# Changing a nanobody against an HPr family phosphocarrier protein

The target is an HPr family phosphocarrier protein from a Planctomycetota bacterium: MSEEVQAEVVLKNKYGLHARPATLIAQTAKPFRSTISLEKDGTRVDAKSIFGMLTLAAESGSRLIITARGEDASEAVARLSEVIESFDVDD

The starting binder is a nanobody, numbered sequentially along its chain: QVQLQESGGGLVQPGGSLRLSCSASGSISSIAGMGWYRQALGKQRELVANITKGGTLTYIDSVKGRFTISRDNAKNMVYLQMNSLKPEDTAVYFCNAVDPPPPGTIERPQYWGQGTQVTVSS

Computed backbone of the complex, before any changes:
């Protein structure tokens, strides 16, 4: 069954959504079969695309919405939420 | 190493309630998230609910509004309150914990309890 699952996380690392955090998000997202998006202020991008995520220009403190749809959507959202929360504050 | 122990399963009529408990011990300070999976007979194990270290909640659609995951950090416990139970909720429920990936990797160490049976039958 296809499910749509959402969660909201706050980006707390110092330098925001630059290439290294975007790479970690994409690497975490790619093995899931679900489609996964990351949204900031109404702009939605593919969480499996490093370049897409860089266009968000999300700064420290940004509220991000993770949306996944597919049979593994709940697990995808859970794992991405954990990764984003785990970013090193000084990164 | 993280050790997880579930309790609270049992037999209940449709519409009934159960509360599952999971105690965590060992190297628990770095755990990134804890949650509940279930596995019905003949099916693959599926995530039911998850709570991250930061308190972010995830539920599958079929349990939203009926199940609530919560955590007591002082007791190192995670709970699943299951209300309005249906026969399709029948499964073995497993507690799960996830560490952050080690530096330079994306693989996340996971830990599992032995499972507790929940049976919803008239």

All structures here are computed, and every binding outcome is a prediction drawn from them, not a measurement.

1. If we swap in the p.Asn50Asp/p.Lys53Asn/p.Thr56Pro variant, does the binder hold the target any differently? Yes, its predicted hold is far weaker, and the starting design remains our reference. In the binder's CDR2, Asn50 and Thr56 hydrogen-bond to target Glu82 and Glu85, respectively. The variant has no reliable placement, perhaps because aspartate repels glutamate and proline cannot donate a hydrogen bond.

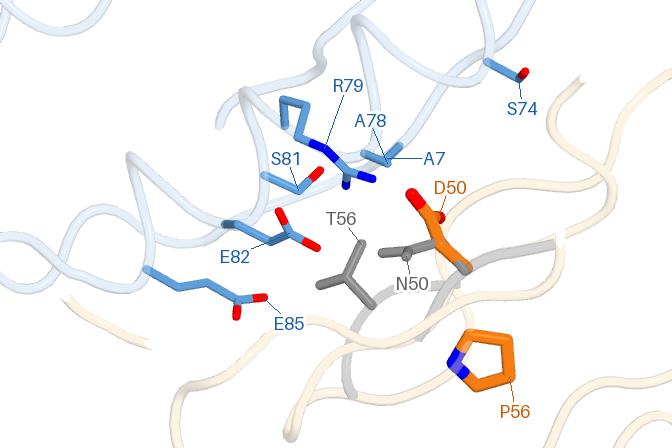
p.Asn50Asp/p.Thr56Pro overlaid on the reference pose near target Glu82 and Glu85, with old side chains gray, new ones orange and target residues blue. In every panel, a dashed line is a polar contact in that particular model; the text counts only contacts that most of the models share.

2. What's the binding verdict on p.Gly54Met/p.Pro101Leu? Favorable: predicted binding is stronger, and this becomes the reference. Gly54 in CDR2 makes a backbone hydrogen bond to target Glu85, whereas methionine lies against that residue. Position 101 in CDR3 has no consistent contact either way. The added packing may help, but the two changes cannot be separated.

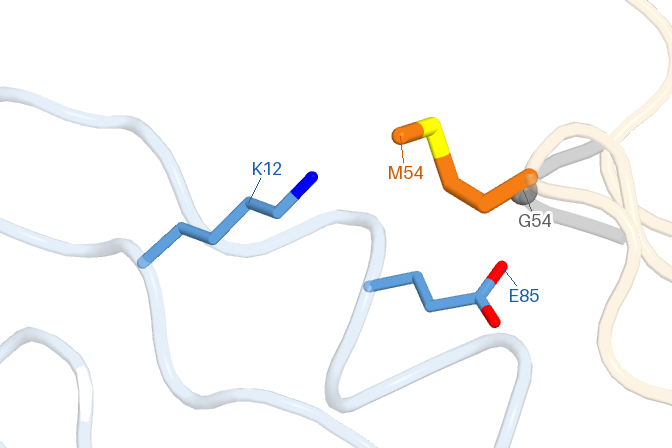
p.Gly54Met beside target Lys12 and Glu85.

3. What does p.Asn50Leu/p.Thr58Asn/p.Ile106Arg do to affinity? It lowers predicted affinity sharply, leaving no trustworthy pose. In the reference, Asn50 hydrogen-bonds to target Arg79 and Glu82, which leucine's side chain cannot do. Thr58 rests on target Ser74 and Val77, and Ile106 on target Gln27, so more polar replacements could also disturb the packing.

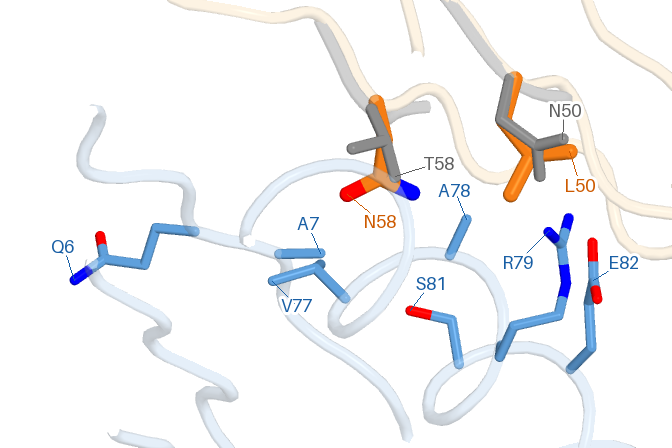
p.Asn50Leu/p.Thr58Asn on the reference pose, near target Val77, Ala78, Arg79 and Glu82.

4. If we make p.Ala32Tyr/p.Thr56Ser, do we lose affinity? Yes, predicted affinity falls steeply, and the binder's placement becomes uncertain. Ala32 in CDR1 sits against target Glu82, where a tyrosine ring may not fit. Serine keeps the hydroxyl that Thr56 offers target Glu85, making crowding the more tempting explanation, though neither change is tested alone.

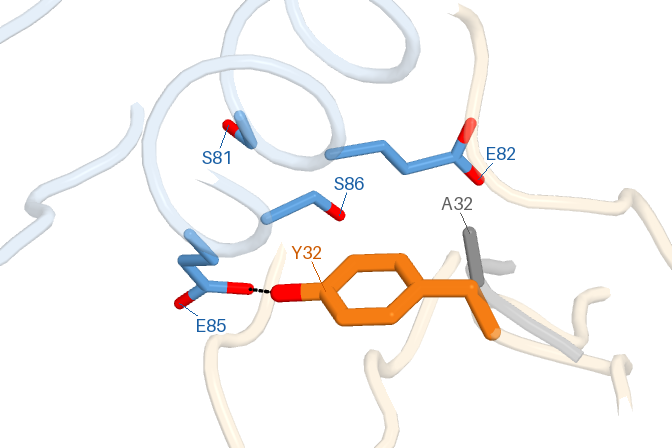
p.Ala32Tyr with target Ser81, Glu82, Glu85 and Ser86.

5. Would p.Met34Tyr/p.Met54Ile be a step backward? Yes, modelled binding worsens greatly, with no dependable pose. Met34 in CDR1 only grazes target Glu82, while Met54 lies against target Glu85. Position 34 usually points into a nanobody's core, so tyrosine might distort the fold. Branched isoleucine might also strain a turn that began with glycine.

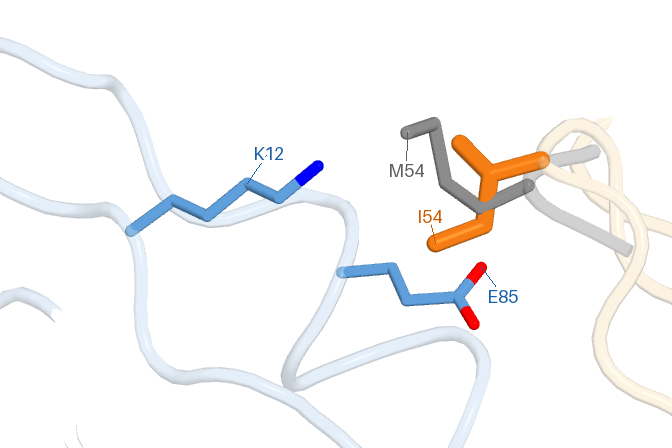
p.Met54Ile on the reference pose, beside target Lys12 and Glu85.

6. Does swapping in p.Asn50His/p.Thr56Pro alter the binder's hold? Yes, the predicted hold is much poorer, and no convincing complex emerges. Histidine can form hydrogen bonds, but its ring may not reproduce the way Asn50 links target Arg79 and Glu82. Proline again removes the hydroxyl that binds target Glu85.

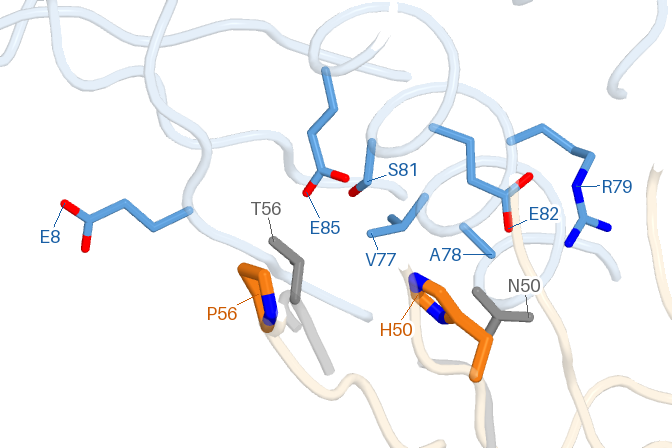
p.Asn50His/p.Thr56Pro on the reference pose, near target Arg79, Glu82 and Glu85.

7. What's the verdict on p.Ala32Gly/p.Met54Gly/p.Ile106Glu? Unfavorable: weaker predicted binding. The glycines only brush target Glu82 and Glu85, and Glu106 gives up isoleucine's contact with target Gln27. Binder Thr52 gains a contact with target Ser81, but Asn50 loses both hydrogen bonds. Removing this much packing plausibly loosens the whole fit.

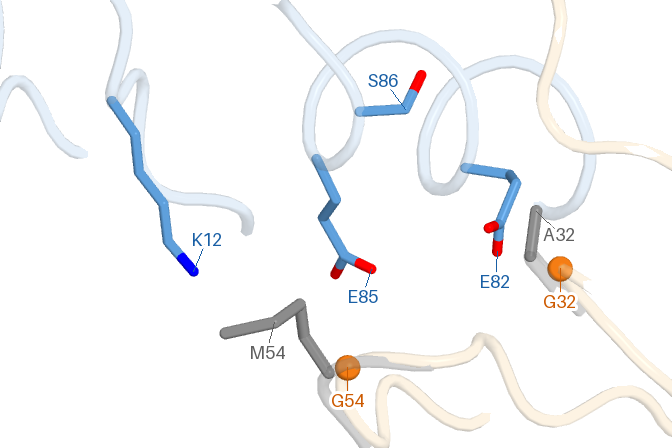
p.Ala32Gly/p.Met54Gly with target Lys12, Glu82, Glu85 and Ser86.

8. What does p.Thr56Asp/p.Tyr59Ala do to affinity? Computed affinity drops heavily, and the pose is unresolved. Aspartate replaces a hydrogen-bond donor to target Glu85 with a like charge, a likely source of repulsion. Tyr59 in CDR2 scarcely reaches target Val5, although its ring may support the binder's own structure.

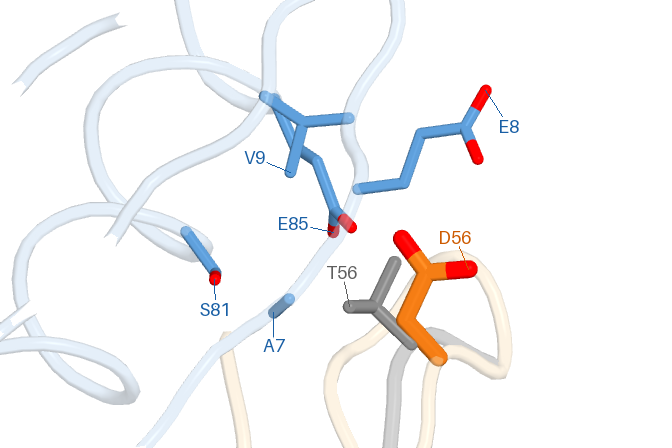
p.Thr56Asp on the reference pose, near target Ser81 and Glu85.

9. Do we lose affinity with p.Ala32Arg/p.Thr56His? Yes, predicted affinity falls a long way, and the binder docks differently. Arginine might seem a natural partner for target Glu82, which Ala32 touches, yet it finds no lasting contact. His56 leaves target Glu85 to lie against target Lys14 and hydrogen-bond to target Ser60. The original arrangement may lack room for these larger residues.

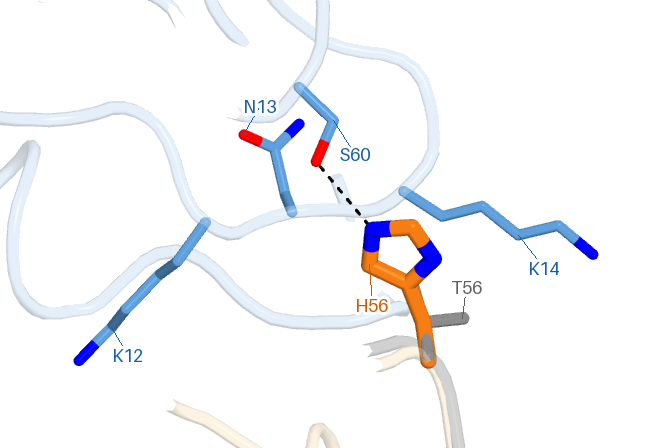
p.Thr56His with the old binder laid onto the new pose, near target Lys14 and Ser60.

10. Would p.Asn50Asp/p.Arg108Lys set the binder back? Yes, predicted binding is far worse, without a credible pose. Arg108 in CDR3 only skims target Arg79, Glu82 and Val83 in this reference, and lysine preserves its charge. Suspicion therefore leans toward Asp50, which puts a negative charge where asparagine hydrogen-bonds to target Glu82.

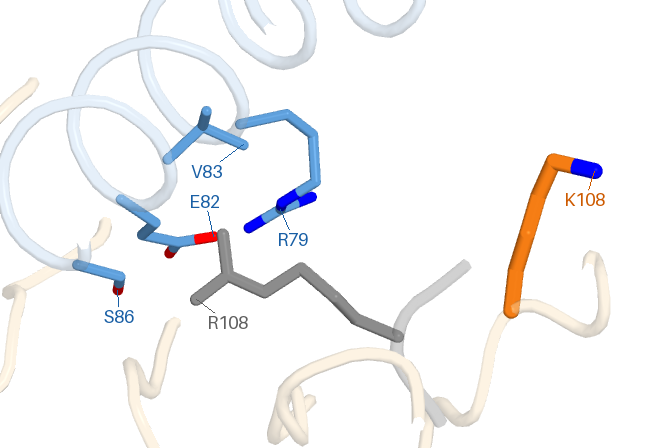
p.Arg108Lys on the reference pose, near target Arg79, Glu82 and Val83.

11. If we swap in p.Ile31Leu/p.Ile106Val, does the hold change? Yes, the binder is predicted to hold on better, and this is the new reference. Position 31 in CDR1 stays out of regular contact. Val106 keeps isoleucine's contact with target Gln27 and adds target Leu24, while binder Leu101 now meets target Val83. The smaller side chain may let CDR3 settle against these nonpolar residues, though Leu31 could contribute indirectly.

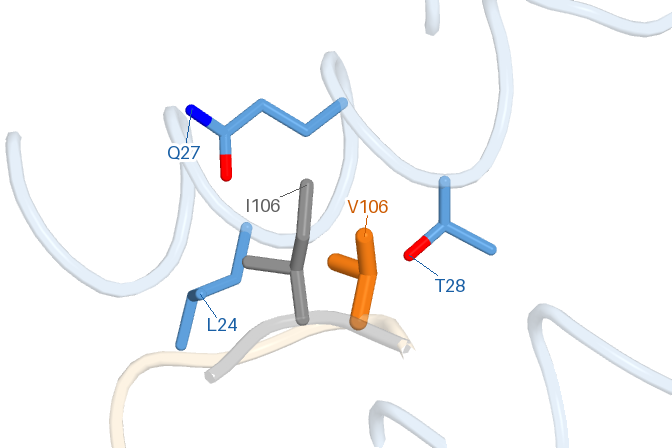
p.Ile106Val with target Leu24, Gln27 and Thr28.

12. What's the binding verdict on p.Met54Ala/p.Gly104Lys/p.Arg108Tyr? Unfavorable: modelled binding weakens. Ala54 retains the packing and backbone hydrogen bond that Met54 now makes with target Glu85, pointing suspicion at CDR3. There, Lys104 brings positive charge close to target Arg20, which glycine hardly touches. Tyr108 keeps the contact with target Val83 but forfeits arginine's salt bridge to target Glu82 and hydrogen bond to the backbone of target Arg79.

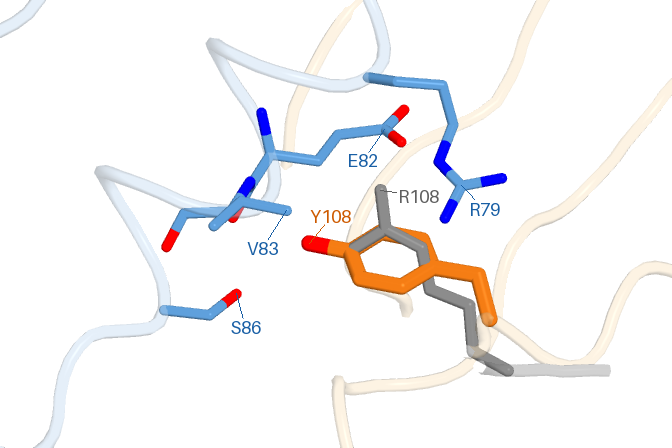
p.Arg108Tyr with target Arg79, Glu82 and Val83.

13. What does p.Thr105Ser/p.Glu107Asp do to affinity? Nothing meaningful; predicted affinity holds steady, and the reference stays. Both are conservative CDR3 changes: position 105 just brushes target Leu24, and position 107 has no stable partner, before or after. Binder Arg108 loses its salt bridge to target Glu82, suggesting that this pairing is dispensable.

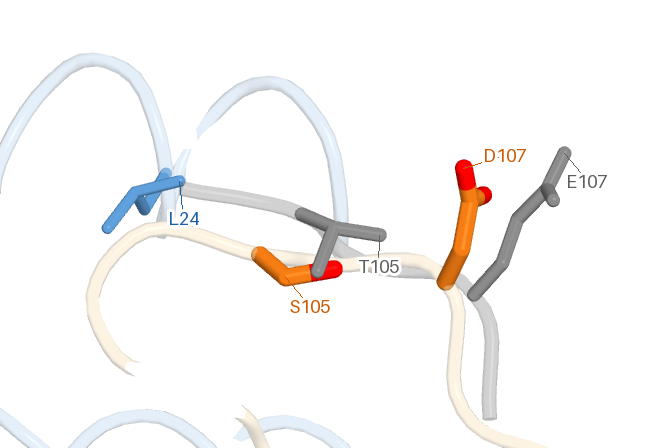
p.Thr105Ser/p.Glu107Asp with target Leu24.

14. If we make p.Asn50Glu/p.Thr56Lys/p.Arg108Tyr, do we lose affinity? Yes, expected affinity plunges, and the binder cannot be placed with confidence. Glu50 would confront target Glu82 with a like charge. Lys56 complements target Glu85 but may be too long to replace threonine's hydrogen bond. Tyr108 still allows a pose in variant 12, so the CDR2 changes look more responsible.

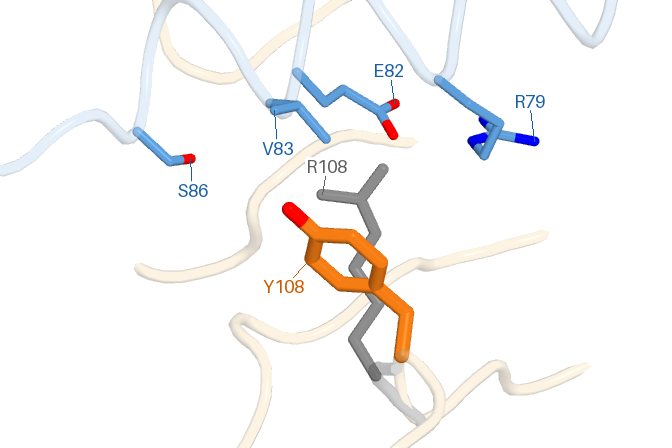
p.Arg108Tyr on the reference pose, near target Arg79, Glu82 and Val83.

15. Would p.Met54Phe/p.Pro109Arg be a step backward? No, the prediction is more like standing still, so we keep the reference. Phe54 lies against target Glu85 without the backbone hydrogen bond, and binder Leu101 picks up target Ser86. Position 109 in CDR3 makes no persistent contact either way. Position 54 apparently has room for a ring.

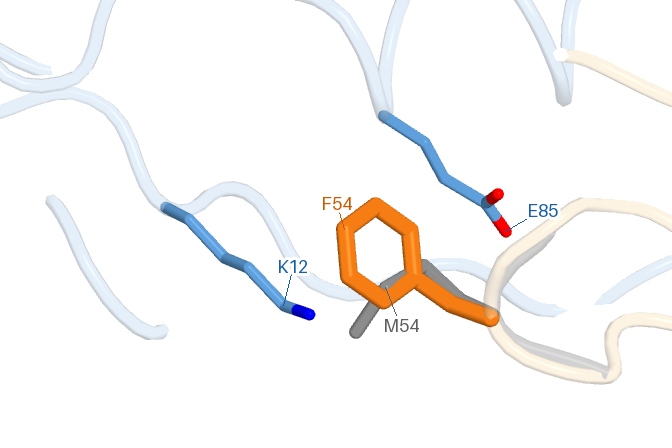
p.Met54Phe beside target Lys12 and Glu85.

16. Does the p.Gly33Leu/p.Thr52Ser/p.Leu57Ala variant hold the target differently? Yes, its modelled hold is far weaker, with no settled pose. Gly33 in CDR1 lies at the edge of target Glu82, where leucine could crowd the interface. Thr52 in CDR2 touches target Glu82 and Glu85 and hydrogen-bonds to the latter, and serine offers less packing surface. Leu57 has only marginal contact with target Ala7.

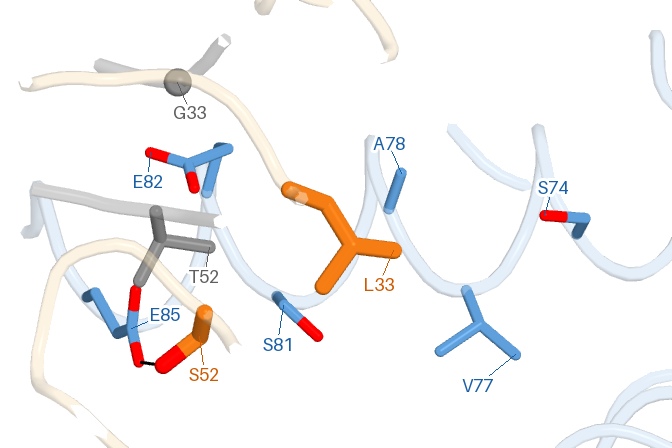
p.Gly33Leu/p.Thr52Ser near target Ala78, Ser81, Glu82 and Glu85.

17. What's the verdict on p.Asp99Gly/p.Thr105Ser/p.Pro109Lys? Favorable: stronger predicted binding, and the reference moves to this variant. Positions 99 and 109 have no regular target contact before or after, and Ser105 only skims target Leu24 and Val83. Binder Leu101, however, gains contacts with target Glu82 and Ser86, while Arg108 loses its salt bridge. A more flexible, less acidic CDR3 may suit this glutamate-rich helix, but the direct contacts leave the cause open.

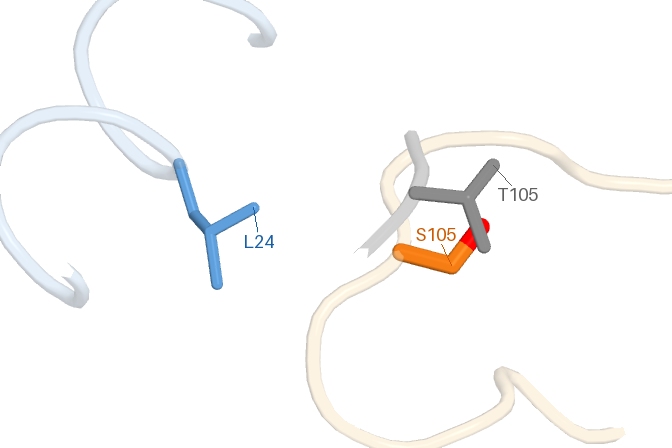
p.Thr105Ser beside target Leu24.

18. What does p.Tyr59Leu/p.Arg108Gln do to affinity? It lowers predicted affinity. Arg108 rests against target Arg79 despite their like charges, whereas glutamine hydrogen-bonds to target Ser86 and the backbone of target Val83. Position 59 trades a faint touch on target Val5 for one on target Ser74. Elsewhere, binder Leu47 loses its backbone hydrogen bond to target Ser74, and Leu101 leaves target Glu82. These losses may outweigh the new bonds.

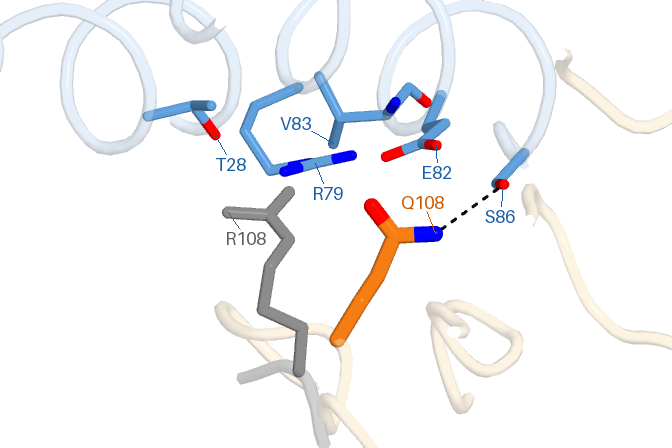
p.Arg108Gln with target Arg79, Val83 and Ser86.

The best design overall is variant 17, carrying p.Ile31Leu/p.Gly54Met/p.Asp99Gly/p.Pro101Leu/p.Thr105Ser/p.Ile106Val/p.Pro109Lys. It is predicted to bind far better than the starting design, with a confidently modelled interface.

Its sequence is: QVQLQESGGGLVQPGGSLRLSCSASGSISSLAGMGWYRQALGKQRELVANITKMGTLTYIDSVKGRFTISRDNAKNMVYLQMNSLKPEDTAVYFCNAVGPLPPGSVERKQYWGQGTQVTVSS

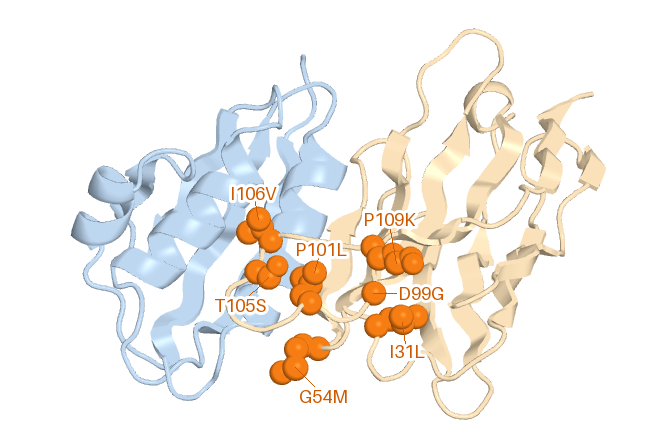
The whole final complex, with the target pale blue, the binder pale orange and side chains that differ from the start as orange spheres.

What does this target want from a binder? The predictions favor compact, neutral hydrogen-bonding side chains along its helix from Ser74 to Ser86. Binder Asn50 pairs with target Arg79 and Glu82, while Thr52 and Thr56 pair with target Glu85. Binder Tyr37, Leu47 and Thr58 cover the start of that helix, though the first two are never varied.

Around this polar center, the predictions favor small residues at binder positions 32 and 33 and nonpolar packing nearby: Met54 or a phenylalanine on target Glu85, Leu101 on target Glu82, Val83 and Ser86, and Val106 on target Leu24 and Gln27. Arg108 seems worth keeping even without its salt bridge.

They disfavor replacing binder Asn50 or Thr56, especially with acids, adding bulk at positions 32 to 34, and placing charge at 104 or 106. Because every variant combines changes, each of these preferences remains an inference.